User: A histidine just ahead of two closing glycines marks one edge of a site on an arthropod ubiquitin-related modifier 1 homolog. The binder is a nanobody, numbered sequentially like the target.

Target: MGTPELKIILEFSAGAELLFGNIKRRELALDGNQKWTIANLLKWMHANILTERPELFLQGDTVRPGILVLINDTDWELLGELDYELQPNDNVLFISTLHGG

Starting nanobody: QVQLVESGGGLVQAGGSLRLSCAASGFTSGPKFMAWYRQAPGKEREWVAAIIVKGSSTKYADSVKGRFTISRDNAKNTVYLQMNSLKPEDTAVYYCYVYSKDDYWGQGTQVTVSA

Computed backbone of the complex, before any changes:
Amino acid sequence: MGTPELKIILEFSAGAELLFGNIKRRELALDGNQKWTIANLLKWMHANILTERPELFLQGDTVRPGILVLINDTDWELLGELDYELQPNDNVLFISTLHGG
Amino acid sequence: QVQLVESGGGLVQAGGSLRLSCAASGFTSGPKFMAWYRQAPGKEREWVAAIIVKGSSTKYADSVKGRFTISRDNAKNTVYLQMNSLKPEDTAVYYCYVYSKDDYWGQGTQVTVSA
Repeated sequence: MGTPELKIILEFSAGAELLFGNIKRRELALDGNQKWTIANLLKWMHANILTERPELFLQGDTVRPGILVLINDTDWELLGELDYELQPNDNVLFISTLHGG
Repeated sequence: QVQLVESGGGLVQAGGSLRLSCAASGFTSGPKFMAWYRQAPGKEREWVAAIIVKGSSTKYADSVKGRFTISRDNAKNTVYLQMNSLKPEDTAVYYCYVYSKDDYWGQGTQVTVSA
């Protein structure tokens, strides 16, 4: 009997893809027996797919201030940010800003 | 095919104002994210302001908060950057950026702010 999967899509744009091997879109099959929040997802991404310079993507347990996050085209600030619980086929888009200031 | 055409750049004295426009056309699906970036000589490109289309939320870099306003014409695929209280440090080539199904960058418009 197969393990249930939670399928989601990660997208990276405006330079964020550089931190992930220049791959702009990844389809993930996450362990369906686990509850997945954005917080858990970020930890998983750090451990499994973040290939260089993690300080340019993460600050503490969240994305660094120069990273914008859209969940199904909606600003994650409207959806609970780190506490948002992923649903099947969710699209999570990370957009890099170069924060100079 | 997708095209982004910036306009509104030019030379202005410090303290002055400029309004940049970016006309976007050729999208097969609507824009999701629209933004302005800029690049000064010898520096890396930096983000300036953005609109997240769904929900119409706006975001600004700290260096321009209170001076610049990004806006969008709902009837057109056009994004604007109103730049007030300009400083010489704002001198740069300003680039329109649109995300839809992919990244799209404009060719840039020069803004020069003289002392």

How do they meet?

Reply: The structures and outcomes here are all computed predictions of the interface, not measurements. That histidine, the target's H99, lies beyond a hydrophobic patch formed by its L68, L70, L93 and I95, which acidic E11, D73, D75 and E77 flank. The nanobody's CDR1 reaches the patch, CDR2 the acidic stretch, and CDR3 the area around target A14 and K24.

User: What happens with I to T at position 52 and Y to R at position 97?

Reply: This variant is predicted to destabilize the complex greatly. T52 in CDR2 still meets target L70 and D75, and R97 in CDR3 still meets A14. However, the nanobody shifts, losing hydrogen bonds to target S96 and E11 and a salt bridge to K24. Neither swap can be blamed alone.

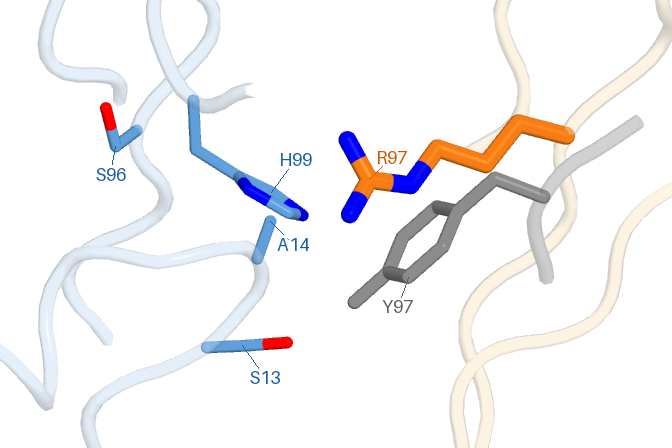
Y to R at position 97 near target S13, A14, S96 and H99, with the old side chain gray, the new one orange and target residues blue. Here and below, any dashes link polar atoms that lie close in one sampled model; some don't hold up in repeat predictions, and the text doesn't count them.

User: Y to L at position 99 and D to E at position 103?

Reply: The pair is predicted to stabilize the complex and becomes the working design. In CDR3, L99 keeps tyrosine's packing on target S13 and L93 but gives up its hydrogen bond to E11, which now pairs with the nanobody's K32. The longer E103 keeps the salt bridge to target K24 and adds a hydrogen bond to the A14 backbone, though binder D102 loses its own bridge to K24. Either swap could be responsible.

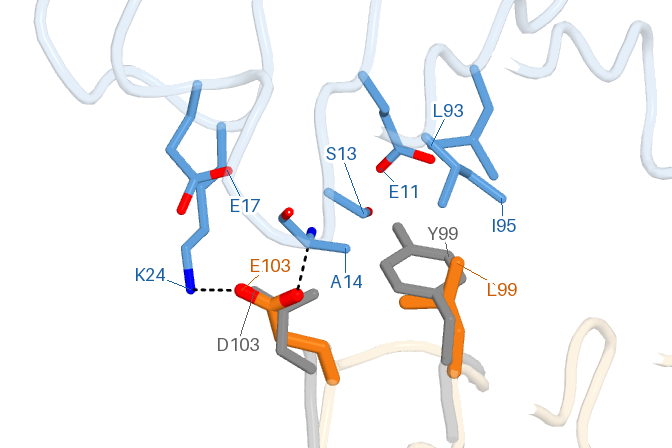
Y to L at 99 and D to E at 103, with target E11, A14, K24 and L93.

User: F to S at position 33 and L to T at position 99?

Reply: These are predicted to destabilize the complex. F33 in CDR1 rests on target L68 and I95, whereas serine only grazes I95, and T99 makes just glancing contacts. New hydrogen bonds elsewhere apparently cannot replace the hydrophobic packing.

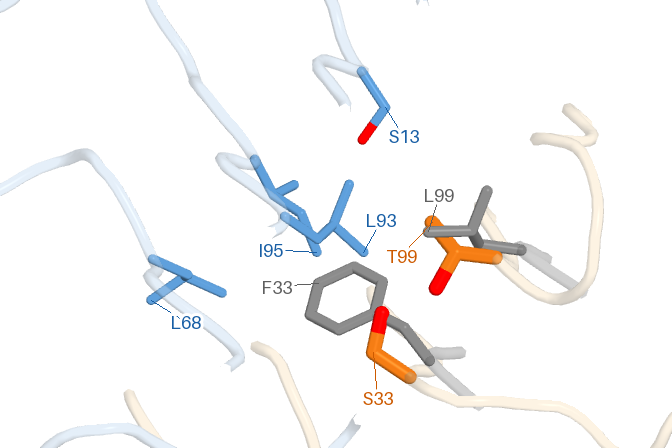
F to S at 33 and L to T at 99, with target S13, L68, L93 and I95.

User: K to L at position 54?

Reply: Predicted stability is essentially unchanged, so the working design keeps K54. Leucine still leans on target D73 but loses the hydrogen bond to the N72 backbone, and the bridge from binder K32 to target E11 also goes. Those bonds seem dispensable in this variant.

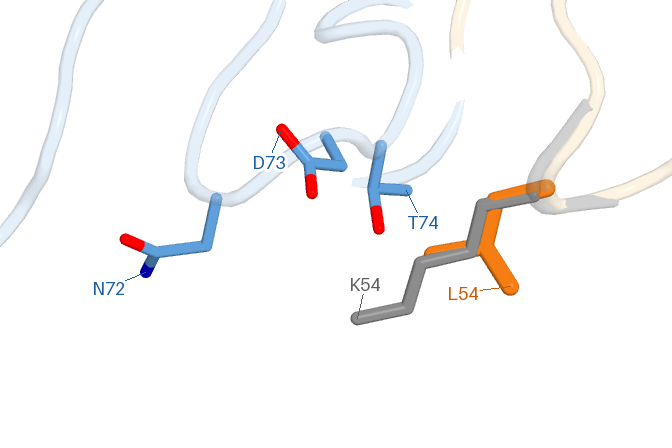
K to L at 54, beside target N72, D73 and T74.

User: F to D at position 33, Y to T at position 97 and L to F at position 99?

Reply: The trio is predicted to destabilize the complex severely. No reliable binding arrangement emerges, so contacts cannot explain it. An aspartate facing target L68 and I95 is one plausible cause.

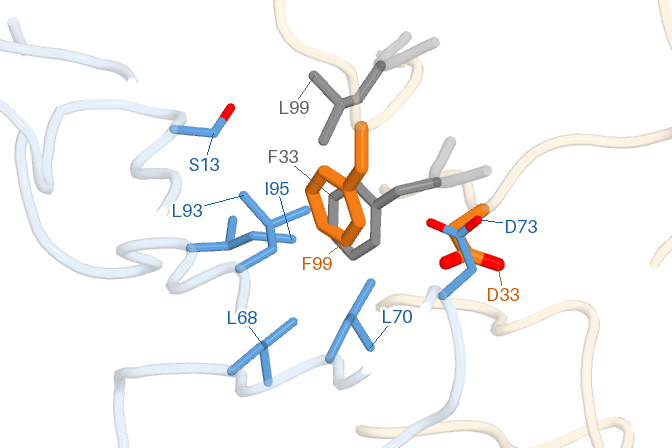
F to D at 33 and L to F at 99, with target S13, L68, L93 and I95.

User: F to L at position 33, Y to H at position 97 and L to D at position 99?

Reply: Together they are predicted to destabilize the complex. L33 retains target I95 but misses L68, H97 only brushes S13 and A14, and D99 trades packing on L93 for a hydrogen bond to S13. Thinner nonpolar contact is the likely cost.

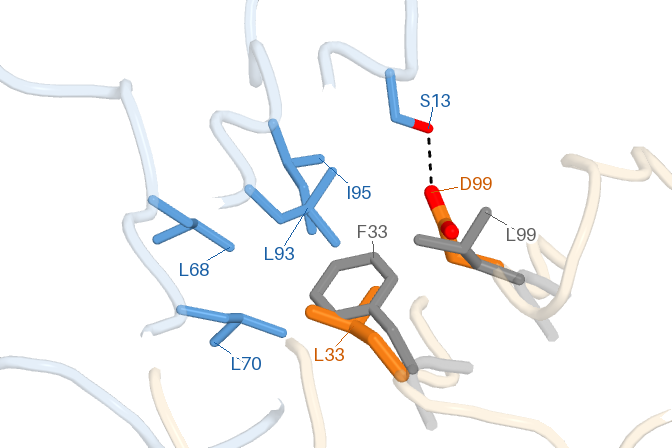
F to L at 33 and L to D at 99, with target S13, L68, L93 and I95.

User: K to R at position 59, Y to L at position 97 and E to T at position 103?

Reply: Strong destabilization of the complex is predicted. R59 in CDR2 preserves the salt bridges to target D75 and E77 but leaves L68. L97 hardly reaches target A14, and T103 loses both the A14 hydrogen bond and the K24 bridge. Several losses probably add up.

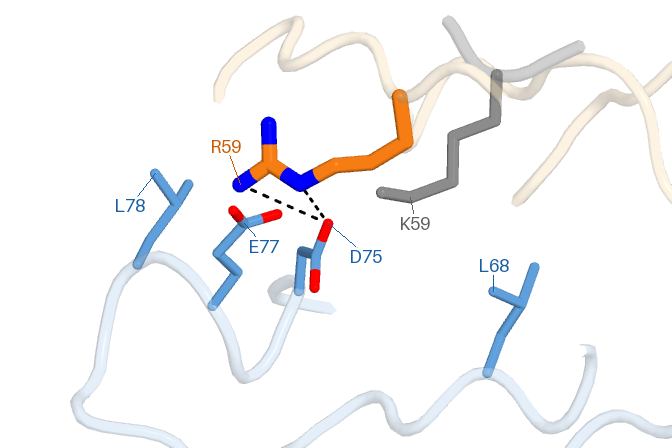
K to R at 59, among target L68, D75, E77 and L78.

User: F to Y at position 33, G to D at position 55 and S to T at position 57?

Reply: This set is predicted to stabilize the complex, and all three join the working design. Y33 keeps the ring against target L68 and I95. In CDR2, where glycine has no lasting contact, D55 packs on target T74 and L78 and hydrogen bonds to the D75 backbone, while T57 sits more firmly on D75 than serine. The broader CDR2 contact may explain the gain, but no swap is isolated.

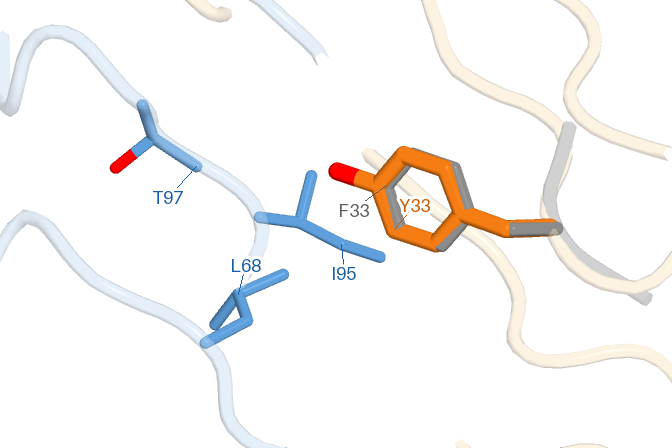
F to Y at 33, with target L68, I95 and T97.

User: E to I at position 103?

Reply: That swap is predicted to destabilize the complex. Isoleucine can form neither the salt bridge to target K24 nor the hydrogen bond to the A14 backbone, and some contacts elsewhere slip. Glutamate's bonds seem to outweigh any repulsion from nearby target E17.

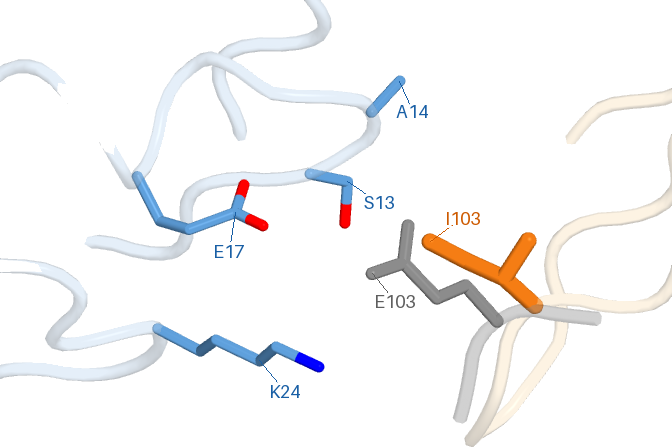
E to I at 103, near target S13, A14, E17 and K24.

User: K to H at position 32?

Reply: The prediction is a destabilized complex. Lysine in CDR1 forms salt bridges to target E11 and D73, while the shorter, mostly neutral histidine only packs and hydrogen bonds with D73. Charge and reach both appear to matter.

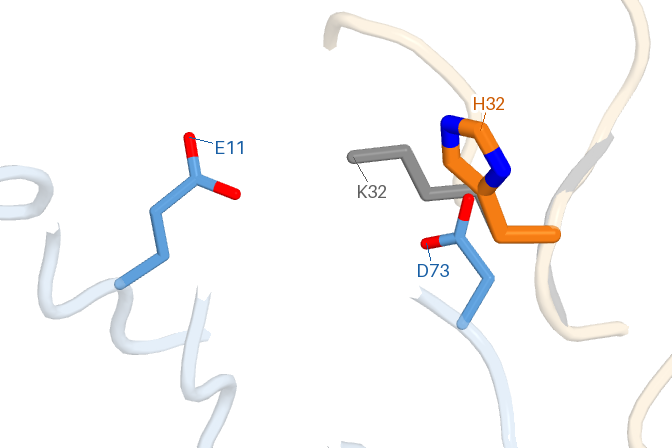
K to H at 32, with target E11 and D73.

User: Y to I at position 33 and Y to F at position 97?

Reply: The two are predicted to destabilize the complex. I33 keeps target I95 but exchanges L68 for L70, and binder I52 comes away from target D75. F97 still covers target A14, so the contacts point toward position 33 without proving it.

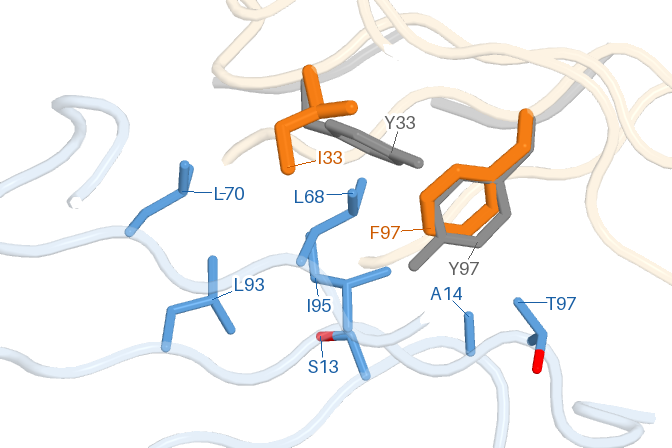
Y to I at 33 and Y to F at 97, with target A14, L68, L70 and I95.

User: Y to W at position 33 and L to A at position 99?

Reply: Here the complex is predicted to be heavily destabilized. W33 meets target A14 and I95 instead of L68 and I95, and A99 loses S13 and L93. Binder Y37, I52 and Y97 also shed contacts, suggesting that one side chain is too bulky, the other too small, or both.

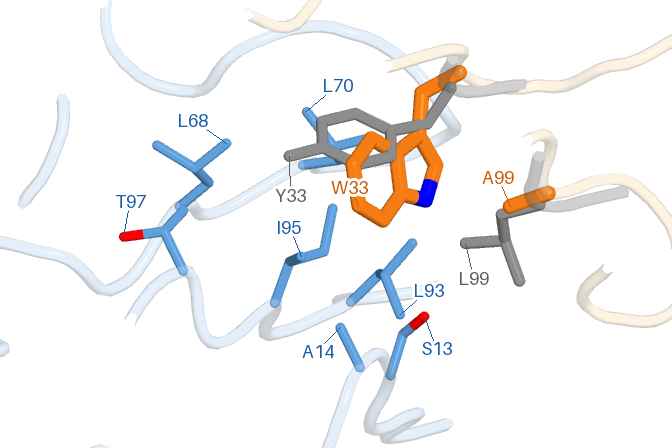
Y to W at 33 and L to A at 99, with target A14, L68, L93 and I95.

User: I to T at position 52 by itself?

Reply: Alone, it is predicted to destabilize the complex. Threonine holds target L70 but lets go of D75, despite new contacts elsewhere with target G100. The larger, nonpolar isoleucine probably suits the surface beside L70 better.

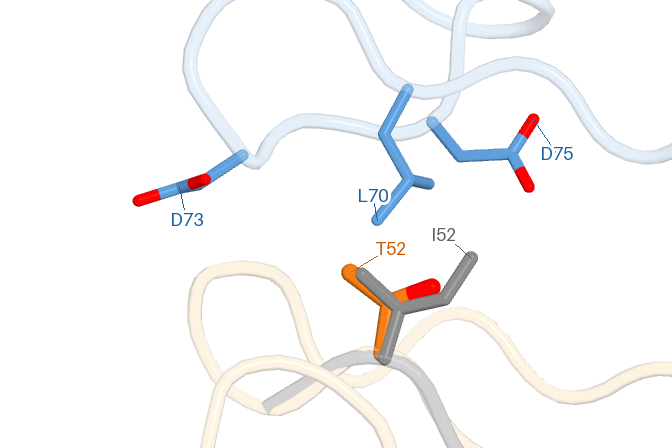
I to T at 52, with target L70, D73 and D75.

User: Y to H at position 33, K to Y at position 54 and Y to R at position 97?

Reply: This combination is predicted to destabilize the complex sharply. The nanobody's placement is too uncertain for contacts to give a reason. Both variants containing R97 fare very poorly, though each carries other swaps.

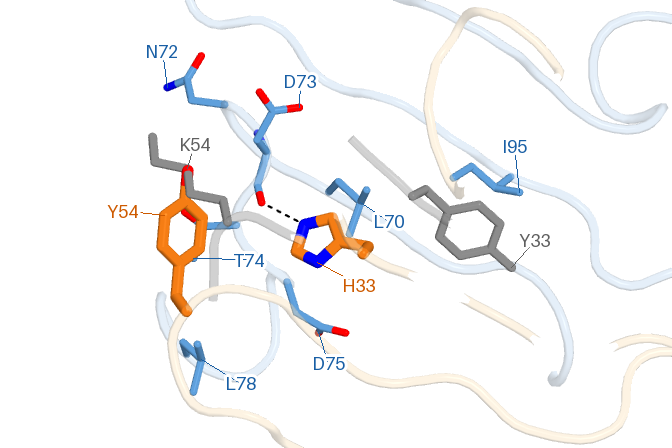
Y to H at 33 and K to Y at 54, with target L70, N72, D73 and I95.

User: K to D at position 54?

Reply: Aspartate is predicted to destabilize the complex. Like leucine, it touches target D73 and loses the N72 hydrogen bond. Since leucine is tolerated, the likelier problem is a negative charge beside D73.

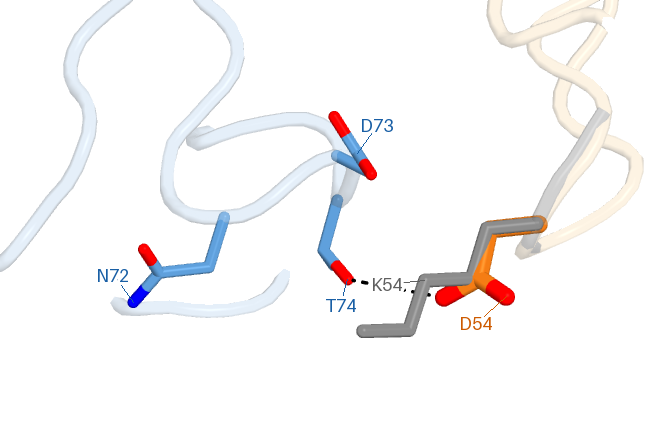
K to D at 54, beside target N72, D73 and T74.

User: Y to M at position 33 and L to I at position 99?

Reply: These swaps are predicted to destabilize the complex. M33 reaches target I95 but not L68, and I99 only skims S13, L93 and I95. Both remain hydrophobic, so shape seems to count too.

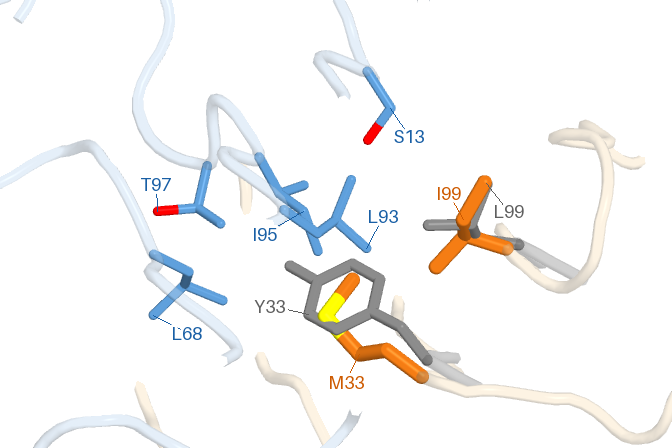
Y to M at 33 and L to I at 99, with target S13, L68, L93 and I95.

User: K to R at position 32?

Reply: Arginine is predicted to stabilize the complex and enters the working design. It keeps lysine's salt bridges to target E11 and D73, while binder T57 loses its packing on target D75. The contacts do not explain the gain, though arginine's broad charged group may span the two acids better.

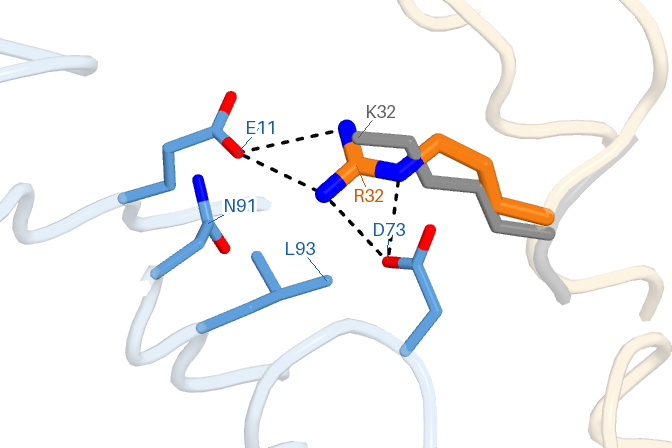
K to R at 32, with target E11, D73, N91 and L93.

User: Which design is best overall, and what does this target want?

Reply: The best carries R32, Y33, D55, T57, L99 and E103, and is predicted to form a far more stable complex than the start, with a confidently modelled interface.

Final nanobody: QVQLVESGGGLVQAGGSLRLSCAASGFTSGPRYMAWYRQAPGKEREWVAAIIVKDSTTKYADSVKGRFTISRDNAKNTVYLQMNSLKPEDTAVYYCYVLSKDEYWGQGTQVTVSA

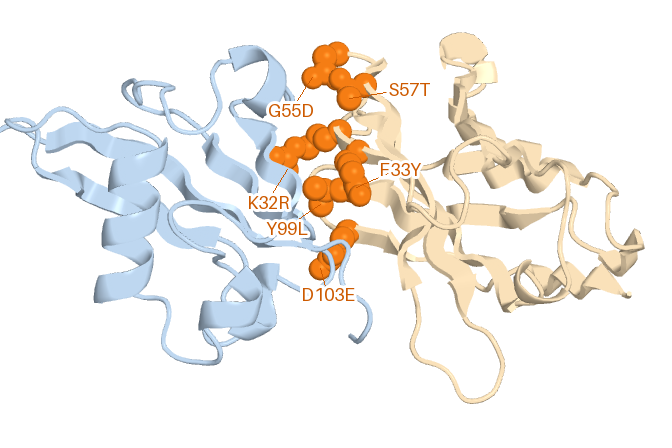
The whole final complex, target pale blue and nanobody pale orange, with side chains that differ from the start as orange spheres.

The predictions favor a long positive side chain at binder position 32, preferably arginine, between target E11 and D73, and glutamate at 103 facing K24 and the A14 backbone. For packing, they favor tyrosine or phenylalanine at 33 across target L68 and I95, isoleucine at 52 against L70, and leucine at 99 on S13 and L93. Binder D55 along target T74 to L78, K59 facing D75 and E77, and Y97 on A14 complete the main contacts, although the preferences at 33, 55, 59, 97 and 99 rest on combined swaps.

The predictions disfavor histidine at 32, threonine at 52, an acid at 54 and isoleucine at 103. More tentatively, they argue against small or charged side chains on the hydrophobic patch, and anything at 33 that gives up target L68.